The surface covered by the binder on the target, a DUF4440 domain-containing protein from Bacillales, spanned strands, helices and connecting loops, and mixed hydrophobic side chains with polar and charged ones. The binder was a 63-residue helical miniprotein. All structures and binding effects described here were computed, and would need to be confirmed by experiment.

Target sequence: MRFYERNGQKKDSNKGDTMEELTKLLKSQEEALLTAEVRTSLDRLSELLDDDFFEFGSSGTVIHKEDVFAENQKTVPHWKLSHFQVRMLAVDTALATYFIINKNSGRRTLRSSIWQNKQGKWKMVFHQGTVTKWDPEQLNSLLT

Starting binder: SRRERLLRAREEARRRLREALARARTPEEARAIARYFEDHPGLDDYFNPGAVDLLEEALRRVA

In silico complex, binder last:
Amino acid sequence: MRFYERNGQKKDSNKGDTMEELTKLLKSQEEALLTAEVRTSLDRLSELLDDDFFEFGSSGTVIHKEDVFAENQKTVPHWKLSHFQVRMLAVDTALATYFIINKNSGRRTLRSSIWQNKQGKWKMVFHQGTVTKWDPEQLNSLLT
Amino acid sequence: SRRERLLRAREEARRRLREALARARTPEEARAIARYFEDHPGLDDYFNPGAVDLLEEALRRVA
Repeated sequence: MRFYERNGQKKDSNKGDTMEELTKLLKSQEEALLTAEVRTSLDRLSELLDDDFFEFGSSGTVIHKEDVFAENQKTVPHWKLSHFQVRMLAVDTALATYFIINKNSGRRTLRSSIWQNKQGKWKMVFHQGTVTKWDPEQLNSLLT
Repeated sequence: SRRERLLRAREEARRRLREALARARTPEEARAIARYFEDHPGLDDYFNPGAVDLLEEALRRVA
């Protein structure tokens, strides 16, 4: 009775759409953390950061959640994010990886974040930055 | 406390960066100085982006 729908966008499996939706969600949450609105709001930060959050900074420092709230100032990063990818590590745990260019200085970093689903909400539990000399195009060839 | 040490280290790094940027004569020099200090220590981390305002100020001066 039913024939195949034309023009290719209809998918048979909902699981592929779920992964695409999670990637968009986590990317939007990463981008929200780069805004002044979120960084100056303790409530918004608490919604996105796990209670045990910590960061290995690309400069070699260690930053804990309490430091984030104490350092929640008006200064925000002027970063261009690209090459955002998500890999599931477990049913409730995702690794996000992406490339950052500091729009003012041109400093380039590889970034990774671990997000964990807690009661239906994805919270960042860990972030790490690594300085790199590679261009985004070179990084694409290395990541594949 | 650890927080007090982090704040003191950050303010010292910012002071040194401001002094180095004062000697920049071109945008290219200012950007190179900023990149050096962003690696040493802690001035362009995800939750410690303390160099952006100083670089923007220097870029306006040498524009």

Each trial introduced mutations into the parent sequence, the best binder up to that point, and was compared with it. The starting binder had no reliably predicted position on the target.

## Trial 1: Y46P+F47Y

Y46P+F47Y appeared to have essentially no effect on predicted binding. Both positions lay in the binder loop between helices 2 and 3. In the variant, the P46 backbone hydrogen-bonded to target R39 and Y47 rested against target V68. These sparse contacts brought no evident advantage, and the parent sequence was kept.

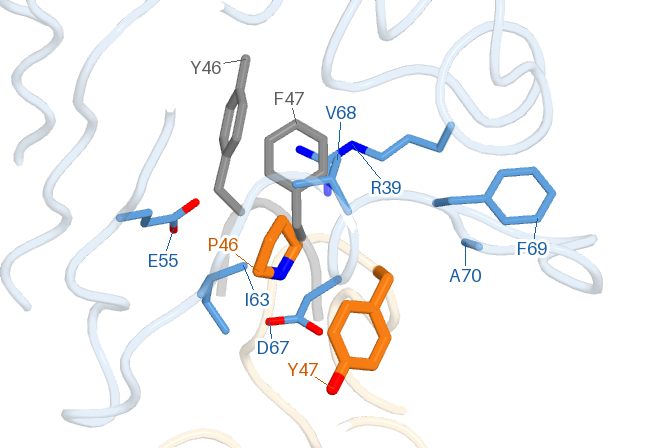
Y46P+F47Y near target R39, E55, I63 and V68, with old side chains in gray, new ones in orange and target residues in blue. In every panel, a dashed line is a polar contact in that particular model; the description keeps to bonds found in a majority of the models.

## Trial 2: R3K+R10E

For the binder carrying R3K+R10E, predicted association was disfavored relative to the parent sequence. In helix 1, R3K preserved a positive charge and R10E reversed one. Neither binder could be placed reliably, so contacts offered no explanation, and the pair was dropped.

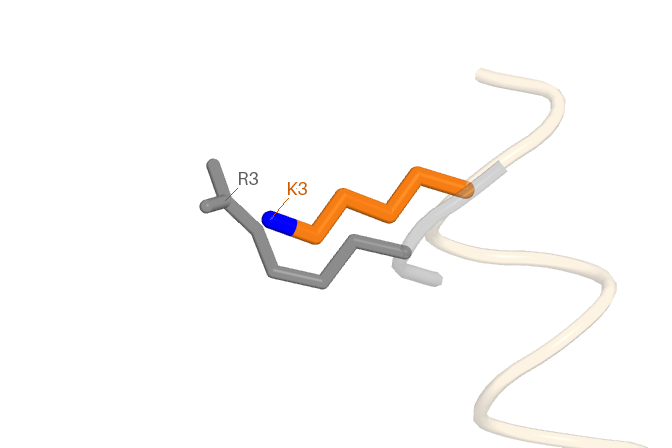
R3K, with the old binder superimposed on the new pose and no target residue near enough to draw.

## Trial 3: R10K+R31M

In predicted binding, the R10K+R31M variant was impaired. It replaced a helix 1 arginine with lysine and a helix 2 arginine with uncharged methionine. The binding mode remained uncertain, leaving the cause unknown, and neither mutation was kept.

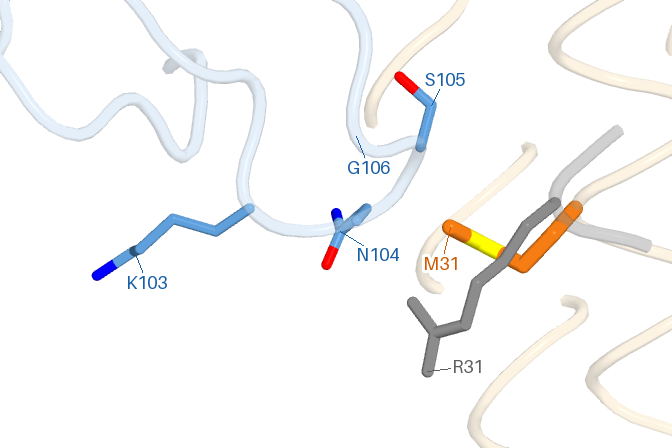
R31M beside target K103, N104, S105 and G106.

## Trial 4: R10E+E56Y

Computed binding with R10E+E56Y worsened. The helix 1 charge reversal was now paired with an aromatic ring in place of an acid in helix 3, again without a dependable pose. All three variants lacking R10 had fared worse, but each carried a second mutation. The parent sequence stood.

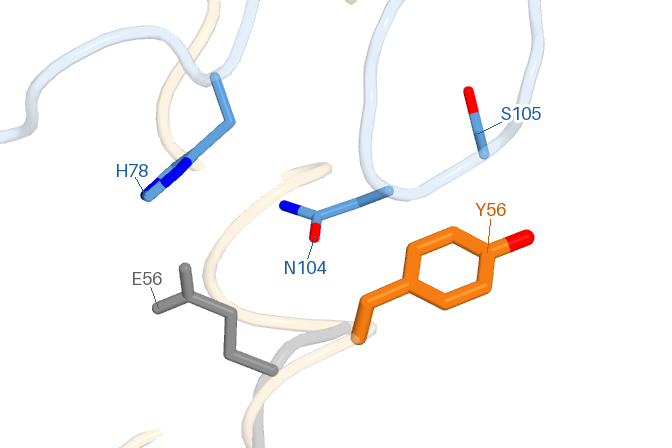
E56Y beside target H78, N104 and S105.

## Trial 5: E19R+F47Y

E19R+F47Y appeared to improve predicted binding, and the variant became the parent sequence. The binder now had a defined pose. Loop residue Y47 lay against target L33, R39, E55, V68 and H127, and its backbone hydrogen-bonded to R39. Tyrosine plausibly suited this partly polar site, whereas R19 in helix 1 made no lasting target contact. However, F47Y had brought no gain alongside Y46P, and an indirect contribution from E19R could not be excluded.

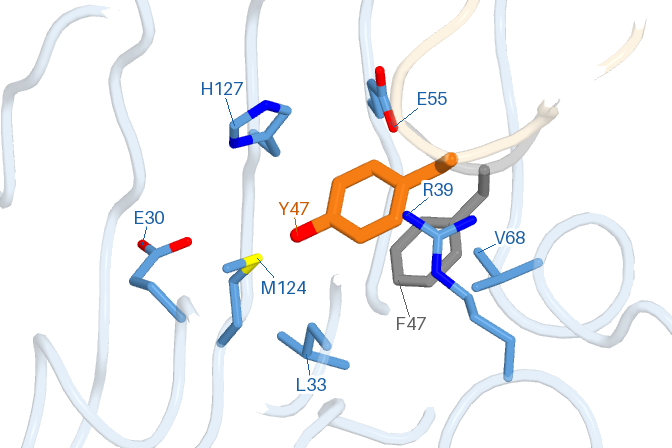
F47Y among target L33, R39, E55, V68 and H127.

## Trial 6: V52H+L55N

With V52H+L55N, modelled association was strongly disfavored relative to the parent sequence. In helix 3, binder V52 had touched target T75, V76, P77 and N104, and binder L55 had touched target N104 and S105. The variant had no reliable pose, suggesting that polar replacements could not supply the nonpolar packing of one or both residues. It was discarded.

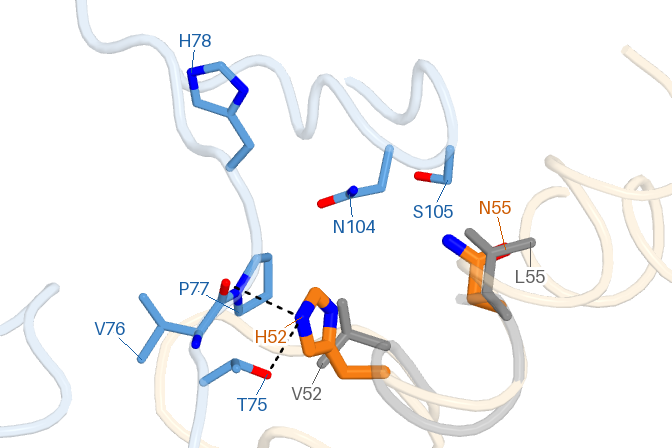
V52H+L55N near target T75, V76, P77, N104 and S105.

## Trial 7: D44E

In terms of predicted binding, the D44E variant was impaired. Loop residue D44 had lain against target G57 and S59 and hydrogen-bonded to the S58 backbone, close to the like charge of target E55. With glutamate, the pose became uncertain. Because the charge was unchanged, the extra methylene probably disturbed a fit that required a short side chain. D44 was retained.

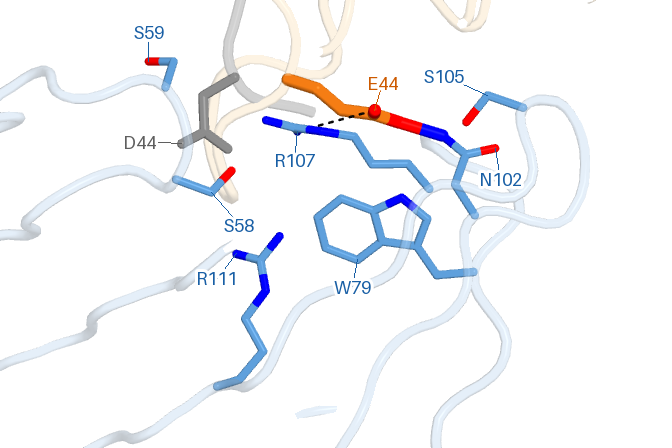
D44E near target S58, S59, W79, R107 and R111.

## Trial 8: R3F+R35M

Predicted binding with R3F+R35M worsened. Binder R3 had formed a salt bridge with target D67. R35, in helix 2, had hydrogen-bonded to the target S105 backbone and lain along S105, G106 and R107. Neither replacement could reproduce those polar interactions, which may explain why the binder lost its defined position. The pair was not adopted.

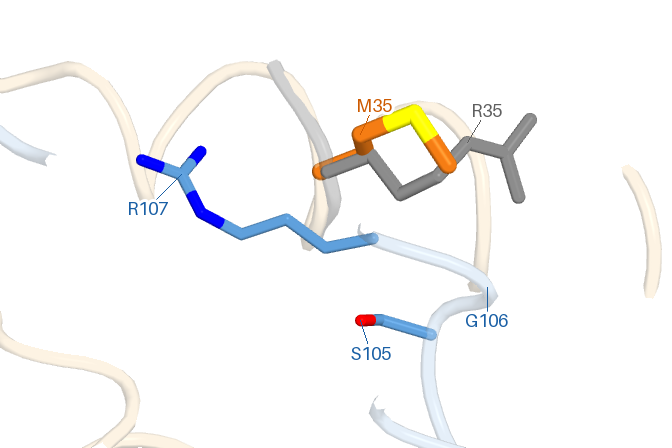
R35M beside target S105, G106 and R107.

## Trial 9: P49S+V52Q

P49S+V52Q appeared to impair modelled binding. Binder loop residue P49 had rested on target Q73, and V52 on target T75 to P77 and N104. The variant could not be placed reliably and was dropped. Serine may have loosened the loop, or glutamine may have fitted poorly. Both polar replacements of V52 had now fared worse, although neither was tested alone.

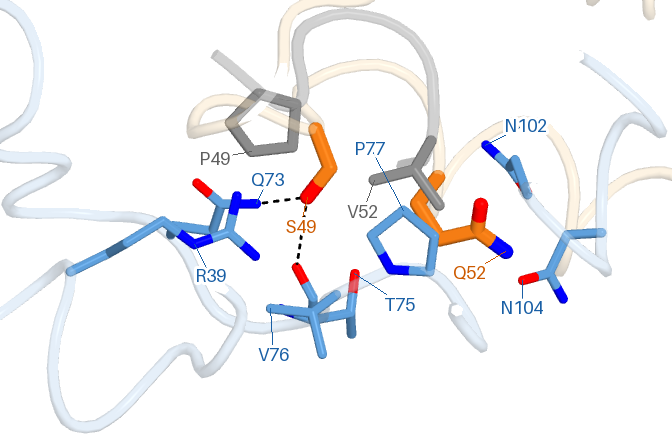
P49S+V52Q near target Q73, T75, V76, P77 and N104.

## Trial 10: R35K+E38R

For the binder carrying R35K+E38R, computed association was strongly disfavored. Both helix 2 residues had gripped the target S105 to R107 segment, with E38 hydrogen-bonding to S105 and, through a backbone interaction, to R107. No dependable pose remained. E38R would have put a positive charge beside target R107, a plausible source of repulsion, and lysine offered fewer hydrogen-bonding options than R35. The parent sequence was kept.

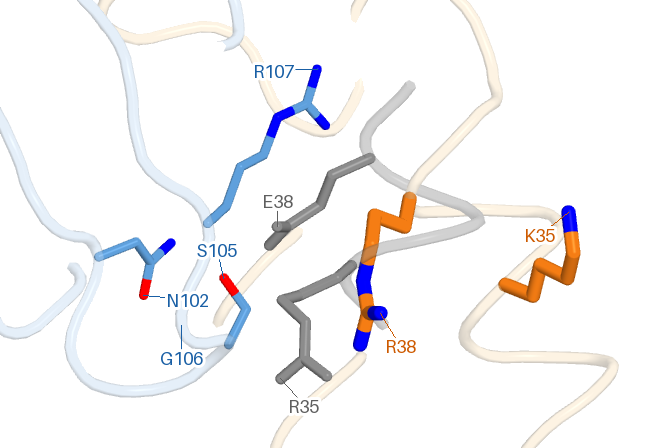
R35K+E38R beside target N102, S105, G106 and R107.

## Trial 11: R3H

In predicted binding, the R3H variant was improved, and it became the parent sequence. The salt bridge to target D67 gave way to a hydrogen bond, and H3 packed against target E66 and D67. A compact polar ring may have fitted this acidic patch better than a long arginine. Binder D44 also lost its contacts with target G57 and S58 and its proximity to E55, so some of the gain may have come from a loop rearrangement.

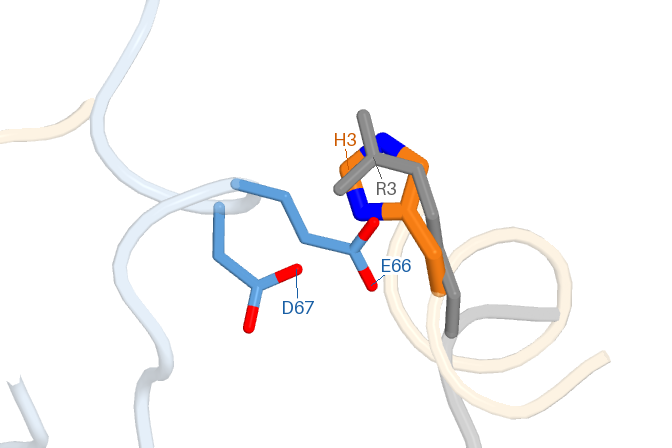
R3H beside target E66 and D67.

## Trial 12: P41Y+Y47F

Predicted binding with P41Y+Y47F improved greatly, and both mutations were carried forward. Position 41 only grazed the target, at S59 and T61 as proline and at S59 as tyrosine. Y47 had contacted target L33, E55, V68 and H127. The restored F47 instead sat among target R39, L49, F53, I63 and V68, with a backbone hydrogen bond to E55.

This largely hydrophobic pocket plausibly favored a ring without a hydroxyl. Removing the proline may also have freed the loop, since binder G42 gained a backbone hydrogen bond to target S59. In helix 1, H3 exchanged target E66 for A70, and L7 reached target E71. The starting binder had also carried F47, so phenylalanine alone did not account for the result.

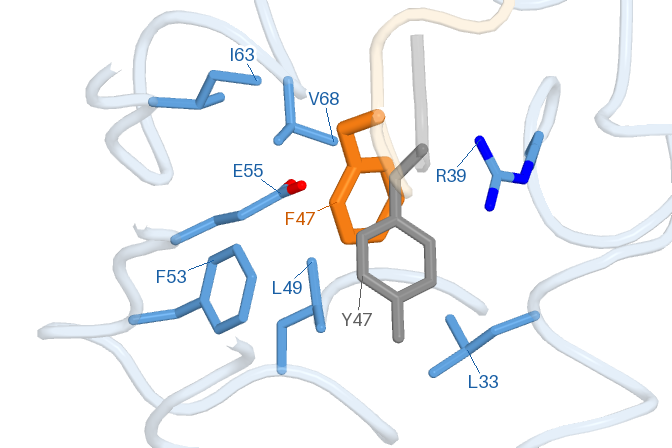
Y47F among target R39, L49, F53, I63 and V68.

## Trial 13: Y46L

Y46L appeared to leave predicted binding about the same. Y46 had hydrogen-bonded to target E30 and packed against L33, L34, R39, W79, M124 and H127. Leucine kept only the last three packing partners, along with the backbone hydrogen bonds to target R39 and E55. These may have been sufficient, or a new salt bridge between binder D45 and target R111 may have compensated. The parent sequence retained Y46.

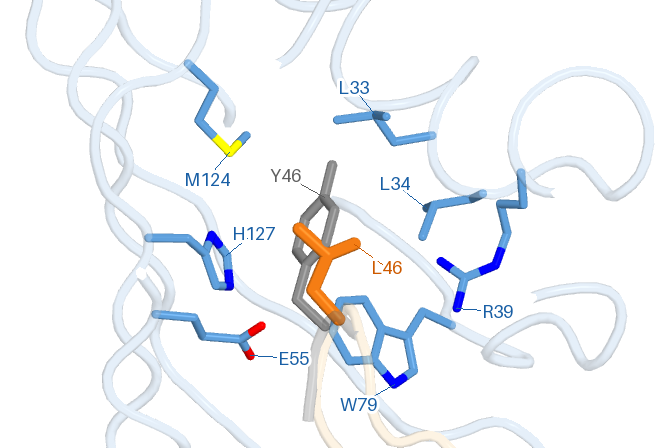
Y46L among target L33, L34, W79, M124 and H127.

## Trial 14: L7E+F47Y

With L7E+F47Y, predicted association was strongly disfavored relative to the parent sequence. Binder L7 had rested on target E71, whereas E7 made no stable contact, possibly through charge repulsion. Y47 hydrogen-bonded to target E55 but lost the contacts with target L49 and F53, and the bond between binder G42 and target S59 disappeared. The hydroxyl may have kept the ring from the pocket's hydrophobic interior, although the two effects could not be separated. Both mutations were rejected.

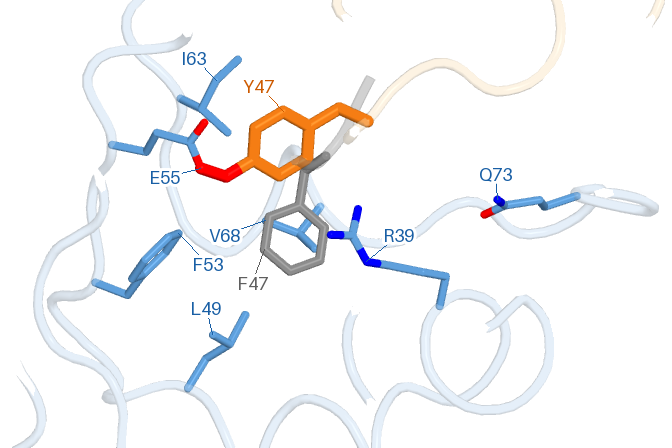
F47Y among target R39, L49, F53, E55, I63 and V68.

## Trial 15: E38R+P49S

In computed binding, the E38R+P49S variant was severely impaired. Binder E38 had hydrogen-bonded to target N102, S105 and R107, and binder P49 had lain on target T75, V76 and P77. The variant lacked a reliable pose and was discarded. Both pairs containing E38R had produced large predicted losses, consistent with repulsion from target R107, though P49S had also featured in an earlier loss.

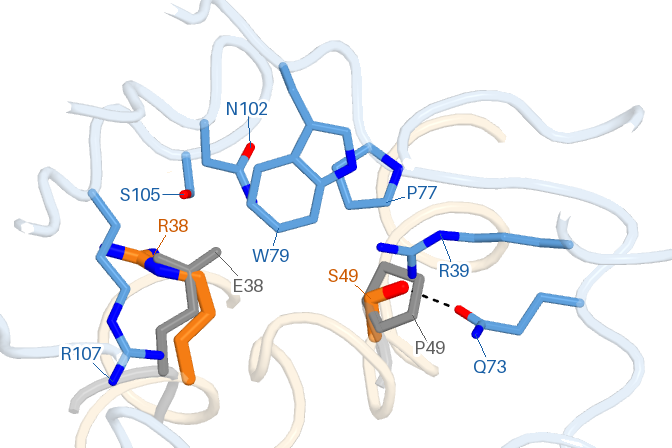
E38R+P49S near target Q73, P77, N102, S105 and R107.

## Trial 16: A34L+R35L

Modelled binding with A34L+R35L worsened. In helix 2, L34 packed against target S105, which alanine had only brushed. L35 still touched target R107 but lost the packing and backbone hydrogen bond that R35 had made with S105. Binder R31, H3 and L7 also lost contacts, while a few formed elsewhere. Added hydrophobic bulk seemed a poor substitute for hydrogen bonding on this polar loop, and the parent sequence stood.

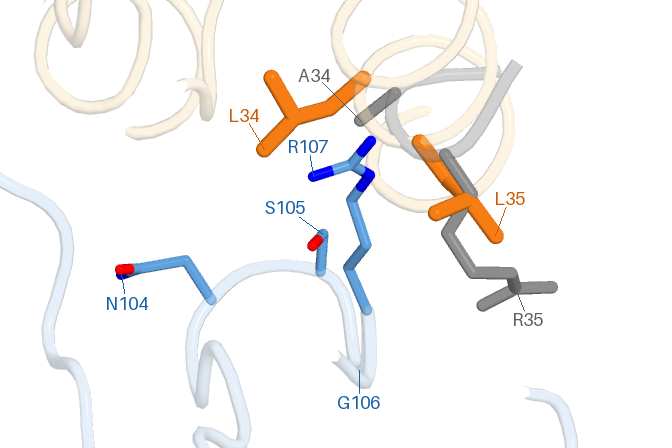
A34L+R35L beside target N104, S105, G106 and R107.

## Trial 17: L7V+D44N

L7V+D44N appeared to impair predicted binding severely. The shorter V7 scarcely reached target E71. In the parent sequence, D44 now formed a salt bridge with target R107, hydrogen bonds to W79 and N102, and a backbone hydrogen bond to R111. Neutral N44 kept only packing against R107. Losing this network was the likelier cause, although L7V may have contributed. Neither mutation was kept.

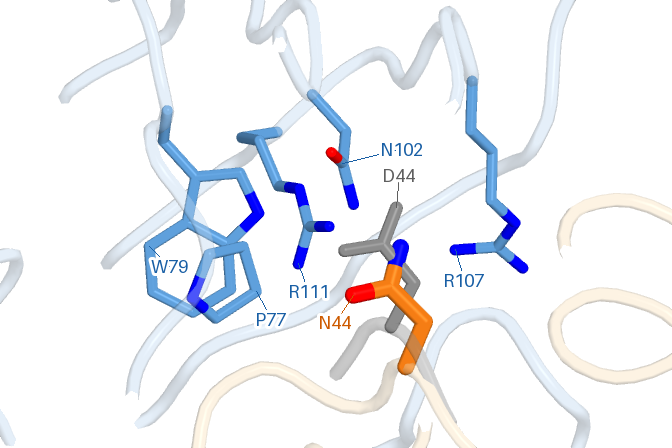
D44N near target W79, N102, R107 and R111.

## Trial 18: P49N

For the binder carrying P49N, predicted association was on par with the parent sequence. Asparagine traded the proline's packing on target T75 to P77 for a hydrogen bond to target Q73, and neighboring loop contacts shifted. The exchange seemed roughly even, indicating that proline was not essential here. Binder L7 also lost contact with target E71 without an evident net cost. The parent sequence was retained.

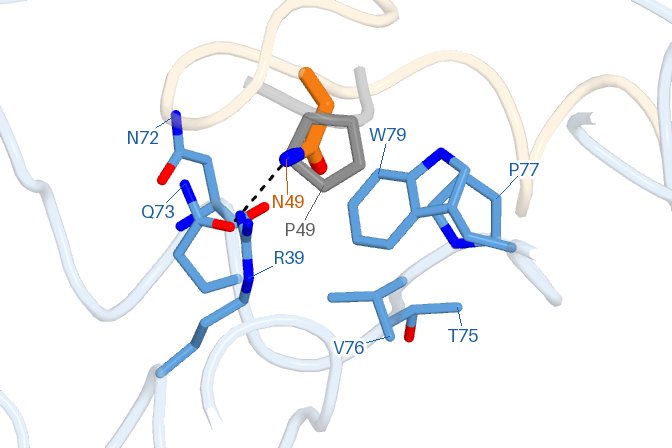
P49N near target Q73, T75, V76 and P77.

## Final design and target preferences

The best design came from trial 12 and differed from the start by R3H+E19R+P41Y, with position 47 back to phenylalanine. It had a confidently modelled interface and far better predicted binding than the starting binder.

Final binder: SRHERLLRAREEARRRLRRALARARTPEEARAIARYFEDHYGLDDYFNPGAVDLLEEALRRVA

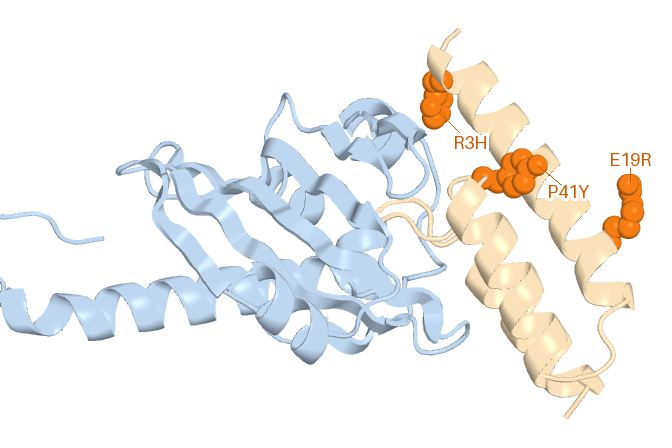
The final complex, with the target in pale blue, the binder in pale orange and side chains that differ from the start as orange spheres.

The predictions favored a binder whose loop carried the center of the interface. With Y41 present, this meant phenylalanine at 47 in the pocket formed by target L49, F53, I63 and V68, and a short acid at 44, facing target W79, N102 and R107. Position 46 accepted tyrosine or leucine against target W79, M124 and H127, and position 49 accepted proline or asparagine.

Around the loop, the models favored binder R35 and E38 hydrogen-bonding to the target N102 to R107 segment, and nonpolar residues at binder positions 52 and 55. Helix 1 met the acidic target residues E66, D67 and E71 with salt bridges from R2 and R10, packing from L7, and a histidine at 3, the only mutation shown to help on its own.

The predictions argued against lengthening or neutralizing binder D44, placing a positive charge at 38, replacing R35, making 52 and 55 polar, and putting an acid or a smaller side chain at 7. Apart from D44E, these warnings rested on paired mutations and were correspondingly less certain.